# A nanobody at the tryptophan face of acylphosphatase

A tryptophan on a helix of bacterial acylphosphatase sits amid this binding site, flanked by glutamates and a neighbouring strand. All structures and changes in binding described here are computed, not measured.

Target: MVARVFVSGFVQNVGYRQFVKRIAYETGLNGWVRNLSDGRVESLFSGSRDEIEKAIEECWKGPFLSEVESVNVQWEKAEKELGSFEIL

Starting nanobody: QVQLQESGGGLVQAGESLRLSCAASGGTFSSYVMGWFRQAPGKEREFVASIFRSGTANYAMDFVKGRFTISRDNSKNTLYLQMNSLKPEDTAVYYCAAVSLSNISRHPGFWSYWGQGTQVTVSS

The predicted pose of the binder on its target:
């Protein structure tokens, strides 16, 4: 399964992307994470539903210096296999 | 559509404890992120806590963490809020709410289903 996840709040320049990469490693997810110009963090997660839901729970918590206001999740069809997890 | 009904509110003295319950019906309780909000007189409704179907919880602001515990029993379709060491500033109407995993937010406007609220009053 694939999910596109948008995180809003005080979430850039607080180690959020490194935090997401660590989550992906611990849960076995592939995909990527990036900062958006509007201040959000966008992640694409590829894996099982249970793994992705765990990652969403961690995204809602966020790293120590962050303040997460919202997490929006868009479930998508897998179009291309992803072989790793990258910070973009 | 899920229907939510809070209970367990009341008048207590500062320092005492109270446990709120929220019964869910008419839907699949385990499909939702559940949460508690509160609204003090003259203030806007504010996020207190949320809990995933897995039991993973998230709490608002440091002043409630450590005193309040959110929990859920998916087999009984019931959400709980244990409130310990209550203070007069905890006086509010407490609301149970539900939202799908797709739209998790501290902002009450993103939550899809609401109970009618239960009054908690803490006297000094």
């Amino acid at each position: 399964m694939v999910a596109r996840v948008f995180v809003s709040g005080f979430v850039q320049n607080v180690g959020y992307r490194q935090f997401v990469k660590r989550i992906a490693y611990e849960t076995g997810l592939n995909g990527w994470v990036r900062n958006l110009s509007d201040g959000r963090v966008e992640s694409l997660f590829s894996g099982s539903r249970d793994e992705i839901e765990k990652a969403i729970e961690e995204c809602w918590k966020g790293p120590f210096l962050s303040e997460v206001e919202s997490v929006n999740v868009q479930w998508e069809k897998a179009e291309k296999e992803l072989g790793s997890f990258e910070i973009l | 559509q899920v229907q939510l009904q809070e209970s367990g509110g009341g008048l207590v003295q500062a320092g005492e404890s109270l446990r709120l319950s929220c019964a869910a019906s008419g839907g699949t309780f385990s499909s939702y992120v559940m949460g508690w909000f509160r609204q003090a007189p003259g203030k806007e409704r504010e996020f207190v806590a949320s809990i995933f179907r897995s039991g993973t919880a998230n709490y608002a602001m440091d002043f409630v963490k450590g005193r309040f515990t959110i929990s859920r029993d998916n087999s009984k379709n019931t959400l709980y809020l244990q409130m310990n060491s209550l203070k007069p500033e905890d006086t509010a109407v407490y609301y149970c709410a539900a939202v799908s995993l797709s739209n998790i937010s501290r902002h009450p406007g993103f939550w899809s289903y609401w109970g009618q609220g239960t009054q908690v009053t803490v006297s000094s």

Numbering runs sequentially along each chain, without an antibody scheme. Each step mutates the incumbent, the best nanobody so far, which stays unless a replacement is stated.

## The helix and its neighbouring strand

Problem 1. In CDR3, Ser102 hydrogen-bonds through its backbone to target Asn72 and Val73. What does Ser102Asp do?

Solution. It is predicted to be helpful and becomes the incumbent. Asp102 keeps those bonds and adds one to target Trp75, perhaps outweighing the loss of binder Asn103's bond to Asn72.

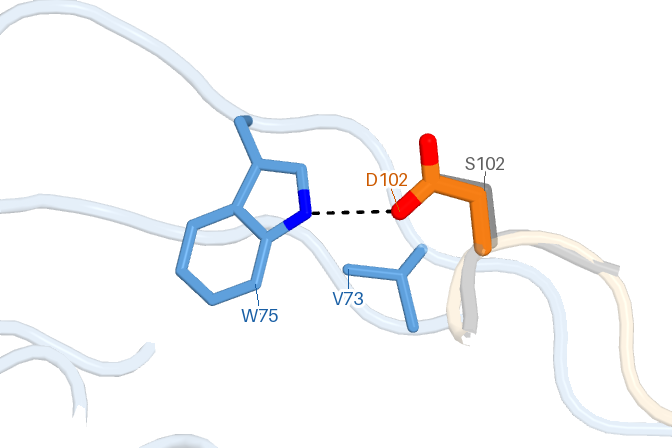
Ser102Asp near Val73 and Trp75, with the old side chain gray, the new one orange and target residues blue. The close-ups each come from a single predicted structure, whose polar contacts are dashed; the text goes by what most predictions agree on, which may be fewer bonds.

Problem 2. In CDR2, Ser50 hydrogen-bonds to target Trp60, and Phe52 rests on Glu57 and Trp60. CDR3's Leu101 touches target Glu53 and Ile56. How does Ser50Trp/Phe52His/Leu101Trp fare?

Solution. It is predicted to be severely damaging, and the model finds no reliable binding arrangement. The tryptophans may crowd the interface, but no mutation can be singled out.

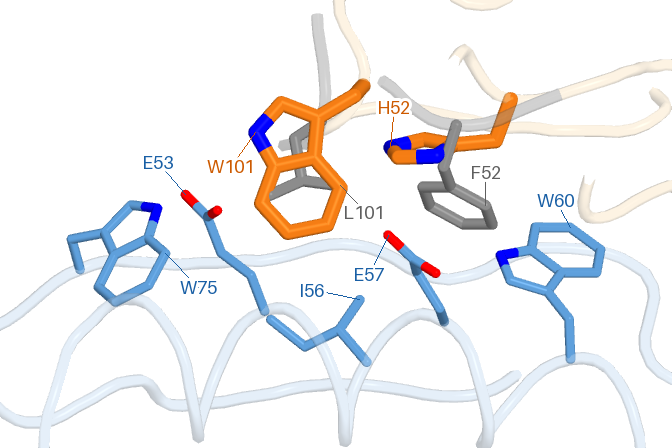
Leu101Trp and Phe52His near target Glu53, Ile56, Glu57 and Trp60.

Problem 3. CDR2's Asn58 lies against target Trp60 and bonds to its backbone, Leu101 meets the helix, and Asp102 bonds to Val73 and Trp75. What about Asn58Tyr/Leu101Val/Asp102Ser?

Solution. This variant is expected to be a weaker binder. Tyr58 contacts target Trp60 and Lys61 without the hydrogen bond, and Val101 only grazes Ile56 and Val73. Either loss could matter. Ser102 retains the Trp75 bond, which therefore does not require aspartate.

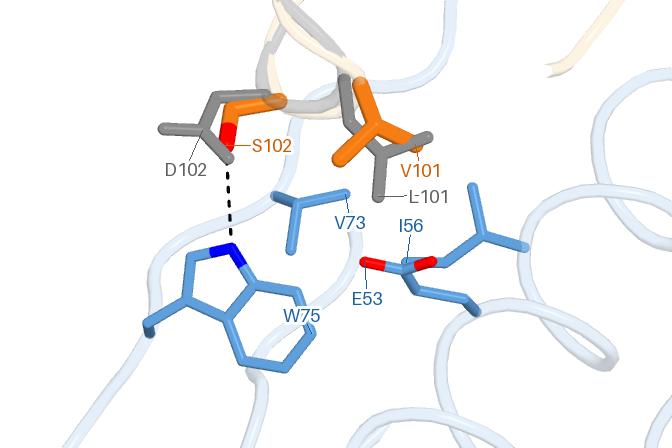
Asp102Ser and Leu101Val near target Glu53, Ile56, Val73 and Trp75.

Problem 4. Leu101 nestles against target Glu53 and Ile56. What follows from Leu101Ile?

Solution. The swap is predicted to be beneficial and is carried forward. Ile101 touches the same residues, so contacts do not explain the gain; its branching may simply fit better.

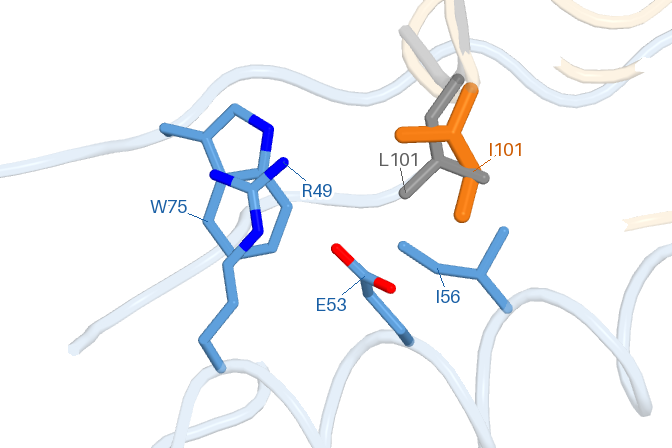
Leu101Ile near target Glu53 and Ile56.

## Around Glu57 and Trp60

Problem 5. CDR2's Thr56 touches target Glu57 and hydrogen-bonds to it. How does Thr56Ile compare?

Solution. The mutation is predicted to be harmful. Isoleucine keeps the contact but has no hydroxyl to offer the carboxylate, which probably explains the decline.

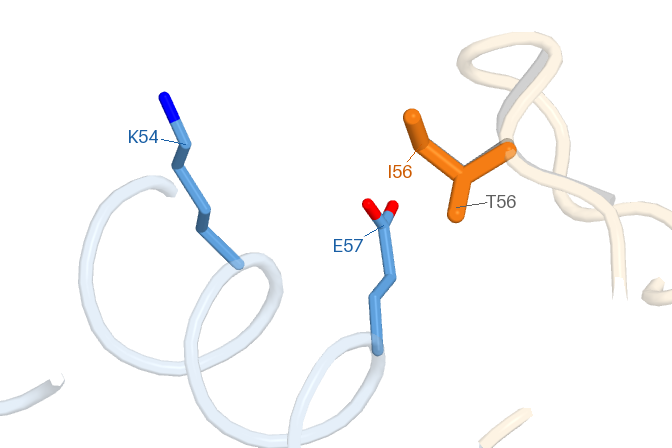
Thr56Ile near target Lys54 and Glu57.

Problem 6. CDR3's Ile104 leans on target Trp60 and pairs backbones with Val71. What does Ile104Leu do?

Solution. It is predicted to be neutral and is not adopted here. Leucine adds packing against Val71, while binder Ser105 loses its bond to target Glu69's backbone. These changes may offset each other.

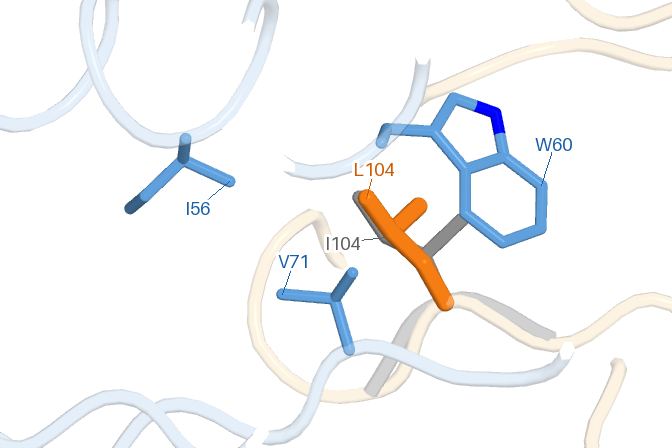
Ile104Leu near target Ile56, Trp60 and Val71.

Problem 7. Phe52 covers target Glu57 and Trp60, Thr56 bonds to Glu57, and Ile101 meets Glu53 and Ile56. What happens with Phe52Leu/Thr56Arg/Ile101Thr?

Solution. A far weaker binder is expected, with no dependable pose. Losing an aromatic ring, a well-placed hydroxyl and nonpolar surface could each contribute.

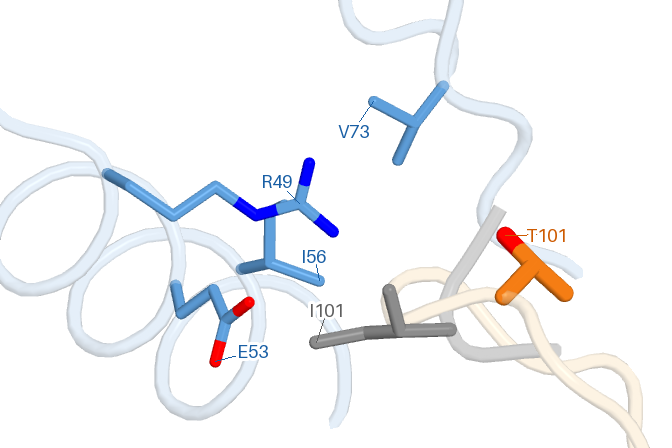
Ile101Thr, overlaid on the incumbent's pose, near target Glu53, Ile56 and Val73.

Problem 8. Asn58 and Ile104 both touch target Trp60, while CDR3's Val99 has no consistent partner. How does Asn58Lys/Val99Ile/Ile104Leu fare?

Solution. The combination is predicted to be advantageous and becomes the incumbent. Lys58 preserves the Trp60 contacts and also bonds to target Val68's backbone, as binder Arg106 ceases to. Leu104 packs against Val71, Ser105 sheds some strand contact, and Ile99 still has no steady partner. Lysine's reach is a plausible cause, since Ile104Leu alone changed little, but its effect is not isolated.

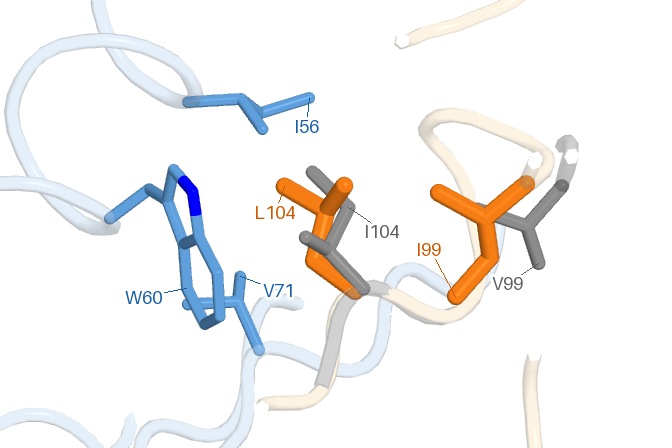
Ile104Leu and Val99Ile, with target Ile56, Trp60 and Val71.

## The strand edge and nearby packing

Problem 9. CDR3's Ser105 hydrogen-bonds to target Ser70. What is the effect of Ser105Leu?

Solution. It is predicted to be strongly deleterious, leaving the docking uncertain. Leucine lacks the hydroxyl, and its bulk may also disturb the loop.

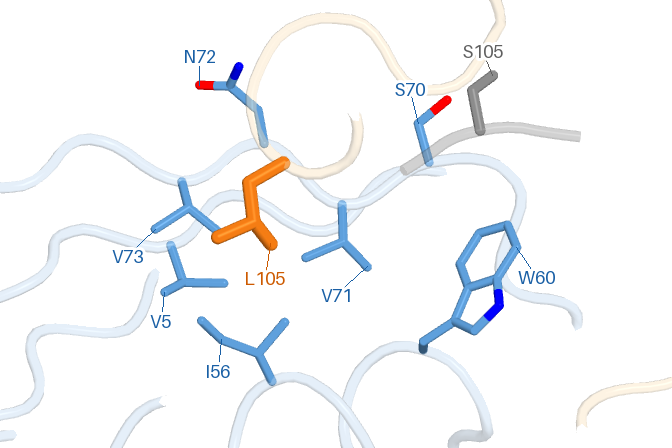
Ser105Leu, overlaid on the incumbent's pose, near target Ser70, Val71 and Asn72.

Problem 10. Leu104 fits against target Trp60 and Val71. What about Leu104Val?

Solution. Expect a weaker binder. Valine keeps the Trp60 contact and backbone pairing but not the packing on Val71. Isoleucine lacked that packing too at little cost, so valine's smaller volume is the likelier problem.

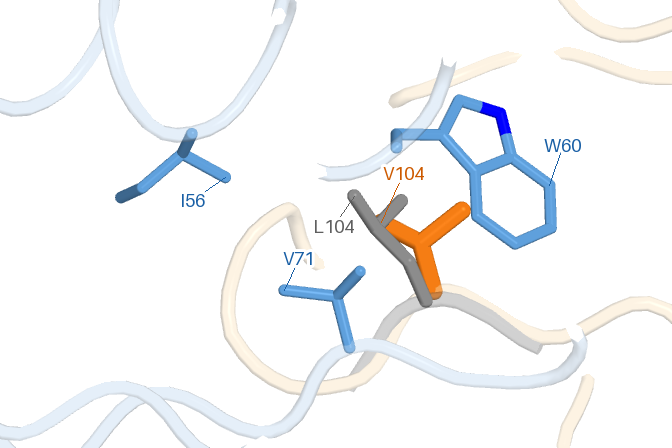
Leu104Val near target Ile56, Trp60 and Val71.

Problem 11. Phe52 spans target Glu57 and Trp60. How does Phe52His fare alone?

Solution. It is predicted to be damaging. Histidine touches Glu57 but no longer Trp60, suggesting that a larger, less polar ring suits the tryptophan better.

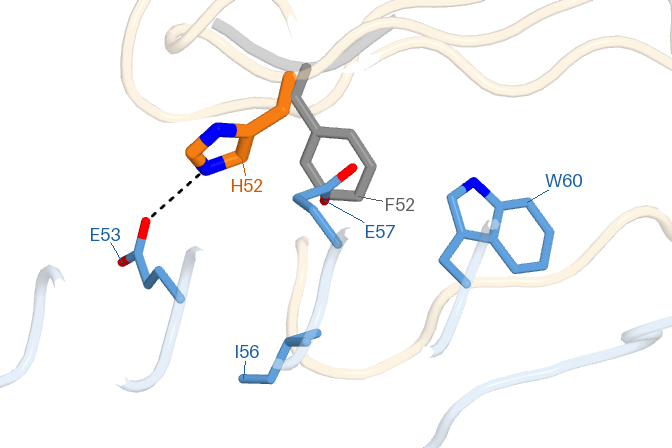
Phe52His near target Glu57 and Trp60.

Problem 12. Asp102 bonds to target Val73 and Trp75, and Leu104 touches Trp60 and Val71. CDR3's Arg106 rests on Trp60 and Glu69, pairing backbones with the latter. What does Asp102Asn/Leu104Ile/Arg106Ile do?

Solution. The set is predicted to be tolerated, without displacing the incumbent. Asn102 and Ile106 preserve their predecessors' contacts, while packing on Val71 is lost and packing on Val73 gained. Neither charge appears essential, though effects could cancel.

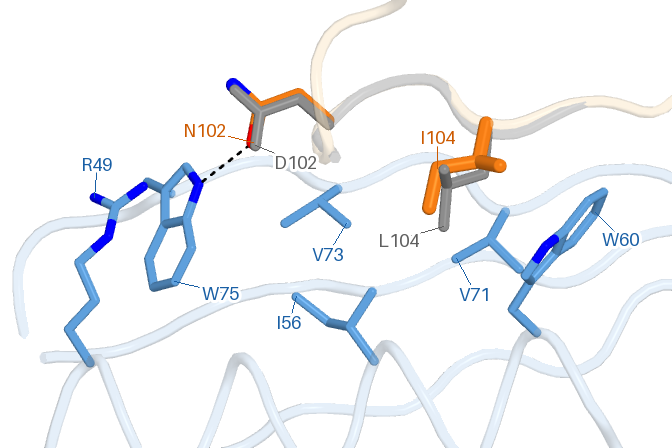
Leu104Ile and Asp102Asn near target Trp60, Val71, Val73 and Trp75.

Problem 13. Arg106 lies across target Trp60 and Glu69. What follows from Arg106Lys?

Solution. Although it conserves charge, it is predicted to be very harmful, and no convincing complex emerges. The contacts do not explain this, given that isoleucine was accommodated in the previous step.

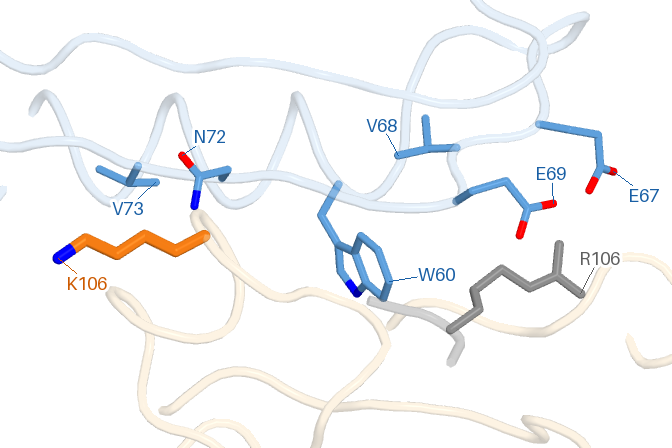
Arg106Lys, overlaid on the incumbent's pose, near target Trp60, Val68 and Glu69.

Problem 14. Ser105 offers its hydroxyl to target Ser70. How does Ser105Tyr compare?

Solution. This variant is expected to bind far more weakly, and its placement is unresolved. Tyrosine's hydroxyl sits beyond a bulky ring, probably too far out to substitute.

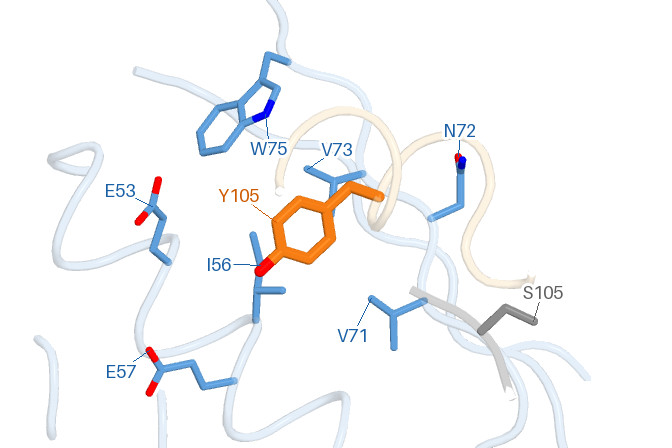
Ser105Tyr, overlaid on the incumbent's pose, with target Val71, Asn72 and Val73.

## The CDR2 and CDR3 sides of Trp60

Problem 15. Ser50 hydrogen-bonds to target Trp60. What does Ser50Ile do?

Solution. It is predicted to be highly deleterious. Packing replaces the bond, binder framework residue Phe47 loses contact with Trp60, and Lys58 loses its bond to target Val68. The larger side chain seems to unsettle its neighbours.

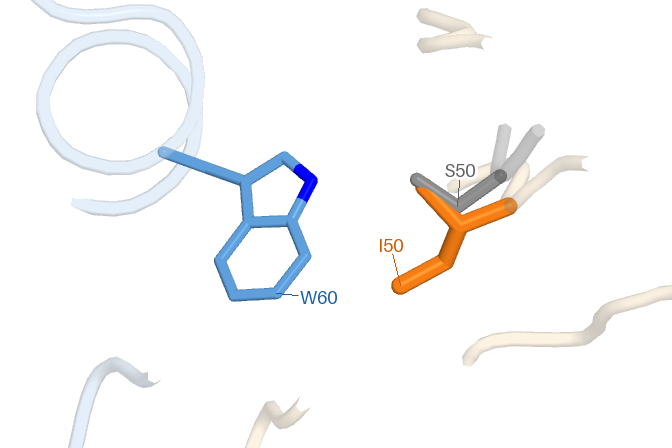
Ser50Ile beside target Trp60.

Problem 16. With Ser50 still bonded to target Trp60, what about Ser50Arg?

Solution. It is predicted to be severely damaging, with no trustworthy pose. Arginine is probably too long and cannot mimic serine's hydroxyl.

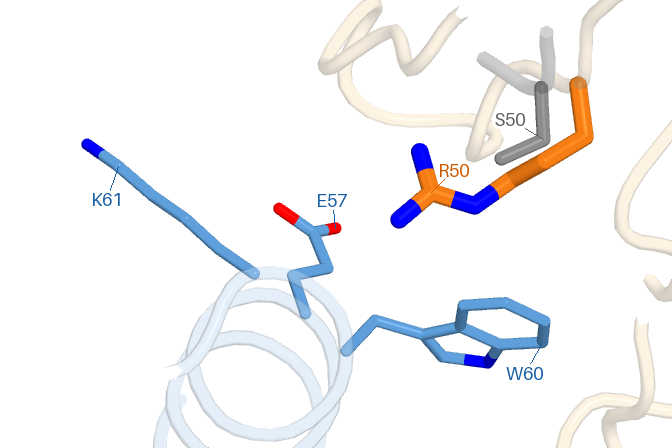
Ser50Arg near target Glu57, Trp60 and Lys61.

Problem 17. Leu104 sits against target Trp60 and Val71. How does Leu104Trp fare?

Solution. A much weaker binder is expected. The new ring touches target Trp60, Val68, Glu69 and Ser70, but binder Ser50 and Lys58 lose their bonds to Trp60, and Phe47 its packing. The extra bulk apparently disrupts more than it adds.

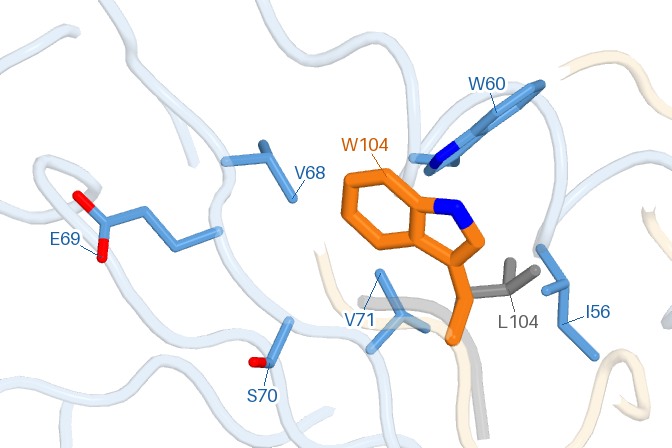
Leu104Trp near target Trp60, Val68, Glu69 and Ser70.

Problem 18. Arg106 contacts target Trp60 and Glu69. What is the effect of Arg106Gln?

Solution. It is predicted to be harmless, but the incumbent stays. Glutamine keeps the Trp60 packing and Glu69 backbone pairing, and bonds to target Glu67 and Val68's backbone. These additions may compensate for lost packing on Glu69.

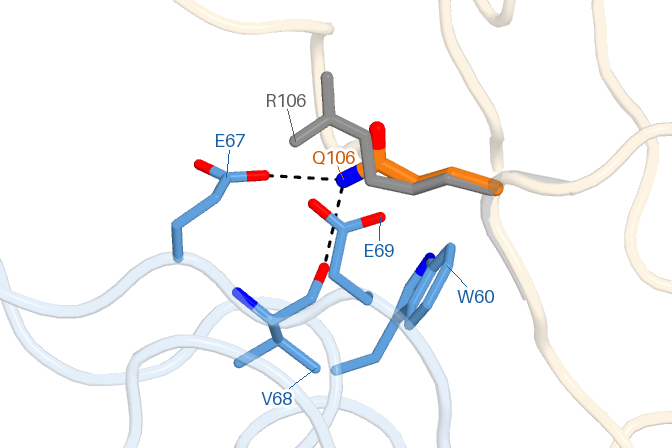
Arg106Gln near target Trp60, Glu67, Val68 and Glu69.

Problem 19. Ser105 bonds to target Ser70. What happens with Ser105Ala?

Solution. It is predicted to be extremely harmful, again without a credible pose. Alanine adds no bulk, so the shared defect of the replacements here is probably the absence of a hydroxyl close to the backbone.

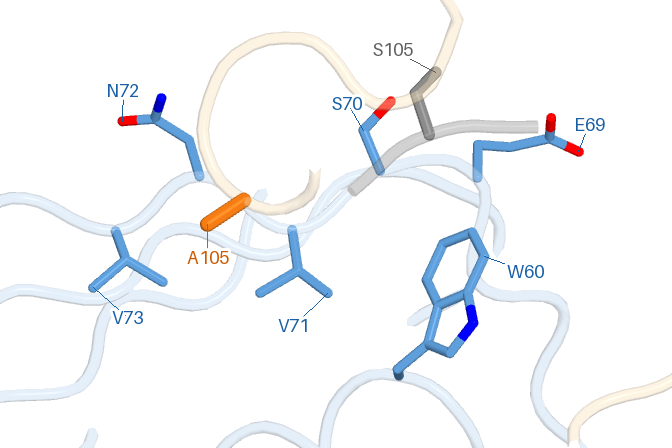
Ser105Ala, overlaid on the incumbent's pose, near target Glu69, Ser70 and Val71.

## The whole interface

The best design comes from step 8 and carries Asn58Lys/Val99Ile/Leu101Ile/Ser102Asp/Ile104Leu. It is expected to be a much stronger binder than the start, and its interface is modelled with confidence.

Final nanobody: QVQLQESGGGLVQAGESLRLSCAASGGTFSSYVMGWFRQAPGKEREFVASIFRSGTAKYAMDFVKGRFTISRDNSKNTLYLQMNSLKPEDTAVYYCAAISIDNLSRHPGFWSYWGQGTQVTVSS

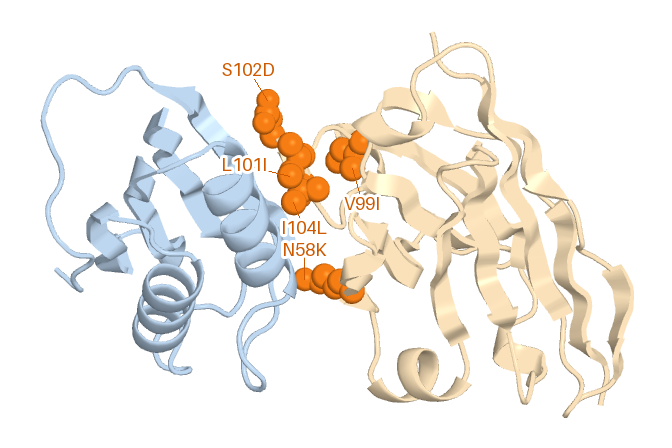
The final complex, with the target pale blue, the binder pale orange and side chains that differ from the start as orange spheres.

The predictions favor surrounding target Trp60 with binder Phe47, Phe52, Lys58, Leu104 and Arg106, plus a small hydrogen-bonding serine at 50. Along the helix, they favor Thr56's hydroxyl for target Glu57 and isoleucine at 101 against Glu53 and Ile56.

At the strand edge, they favor CDR3 backbone pairing with target Glu69, Val71 and Val73, serine at 105 for Ser70, and a polar side chain such as aspartate at 102 for Trp75. Binder position 104 suits leucine or isoleucine, and 106 accepts glutamine as well as arginine.

They argue against replacing binder Ser50 or Ser105, against valine or tryptophan at 104, and against histidine at 52, isoleucine at 56 or lysine at 106.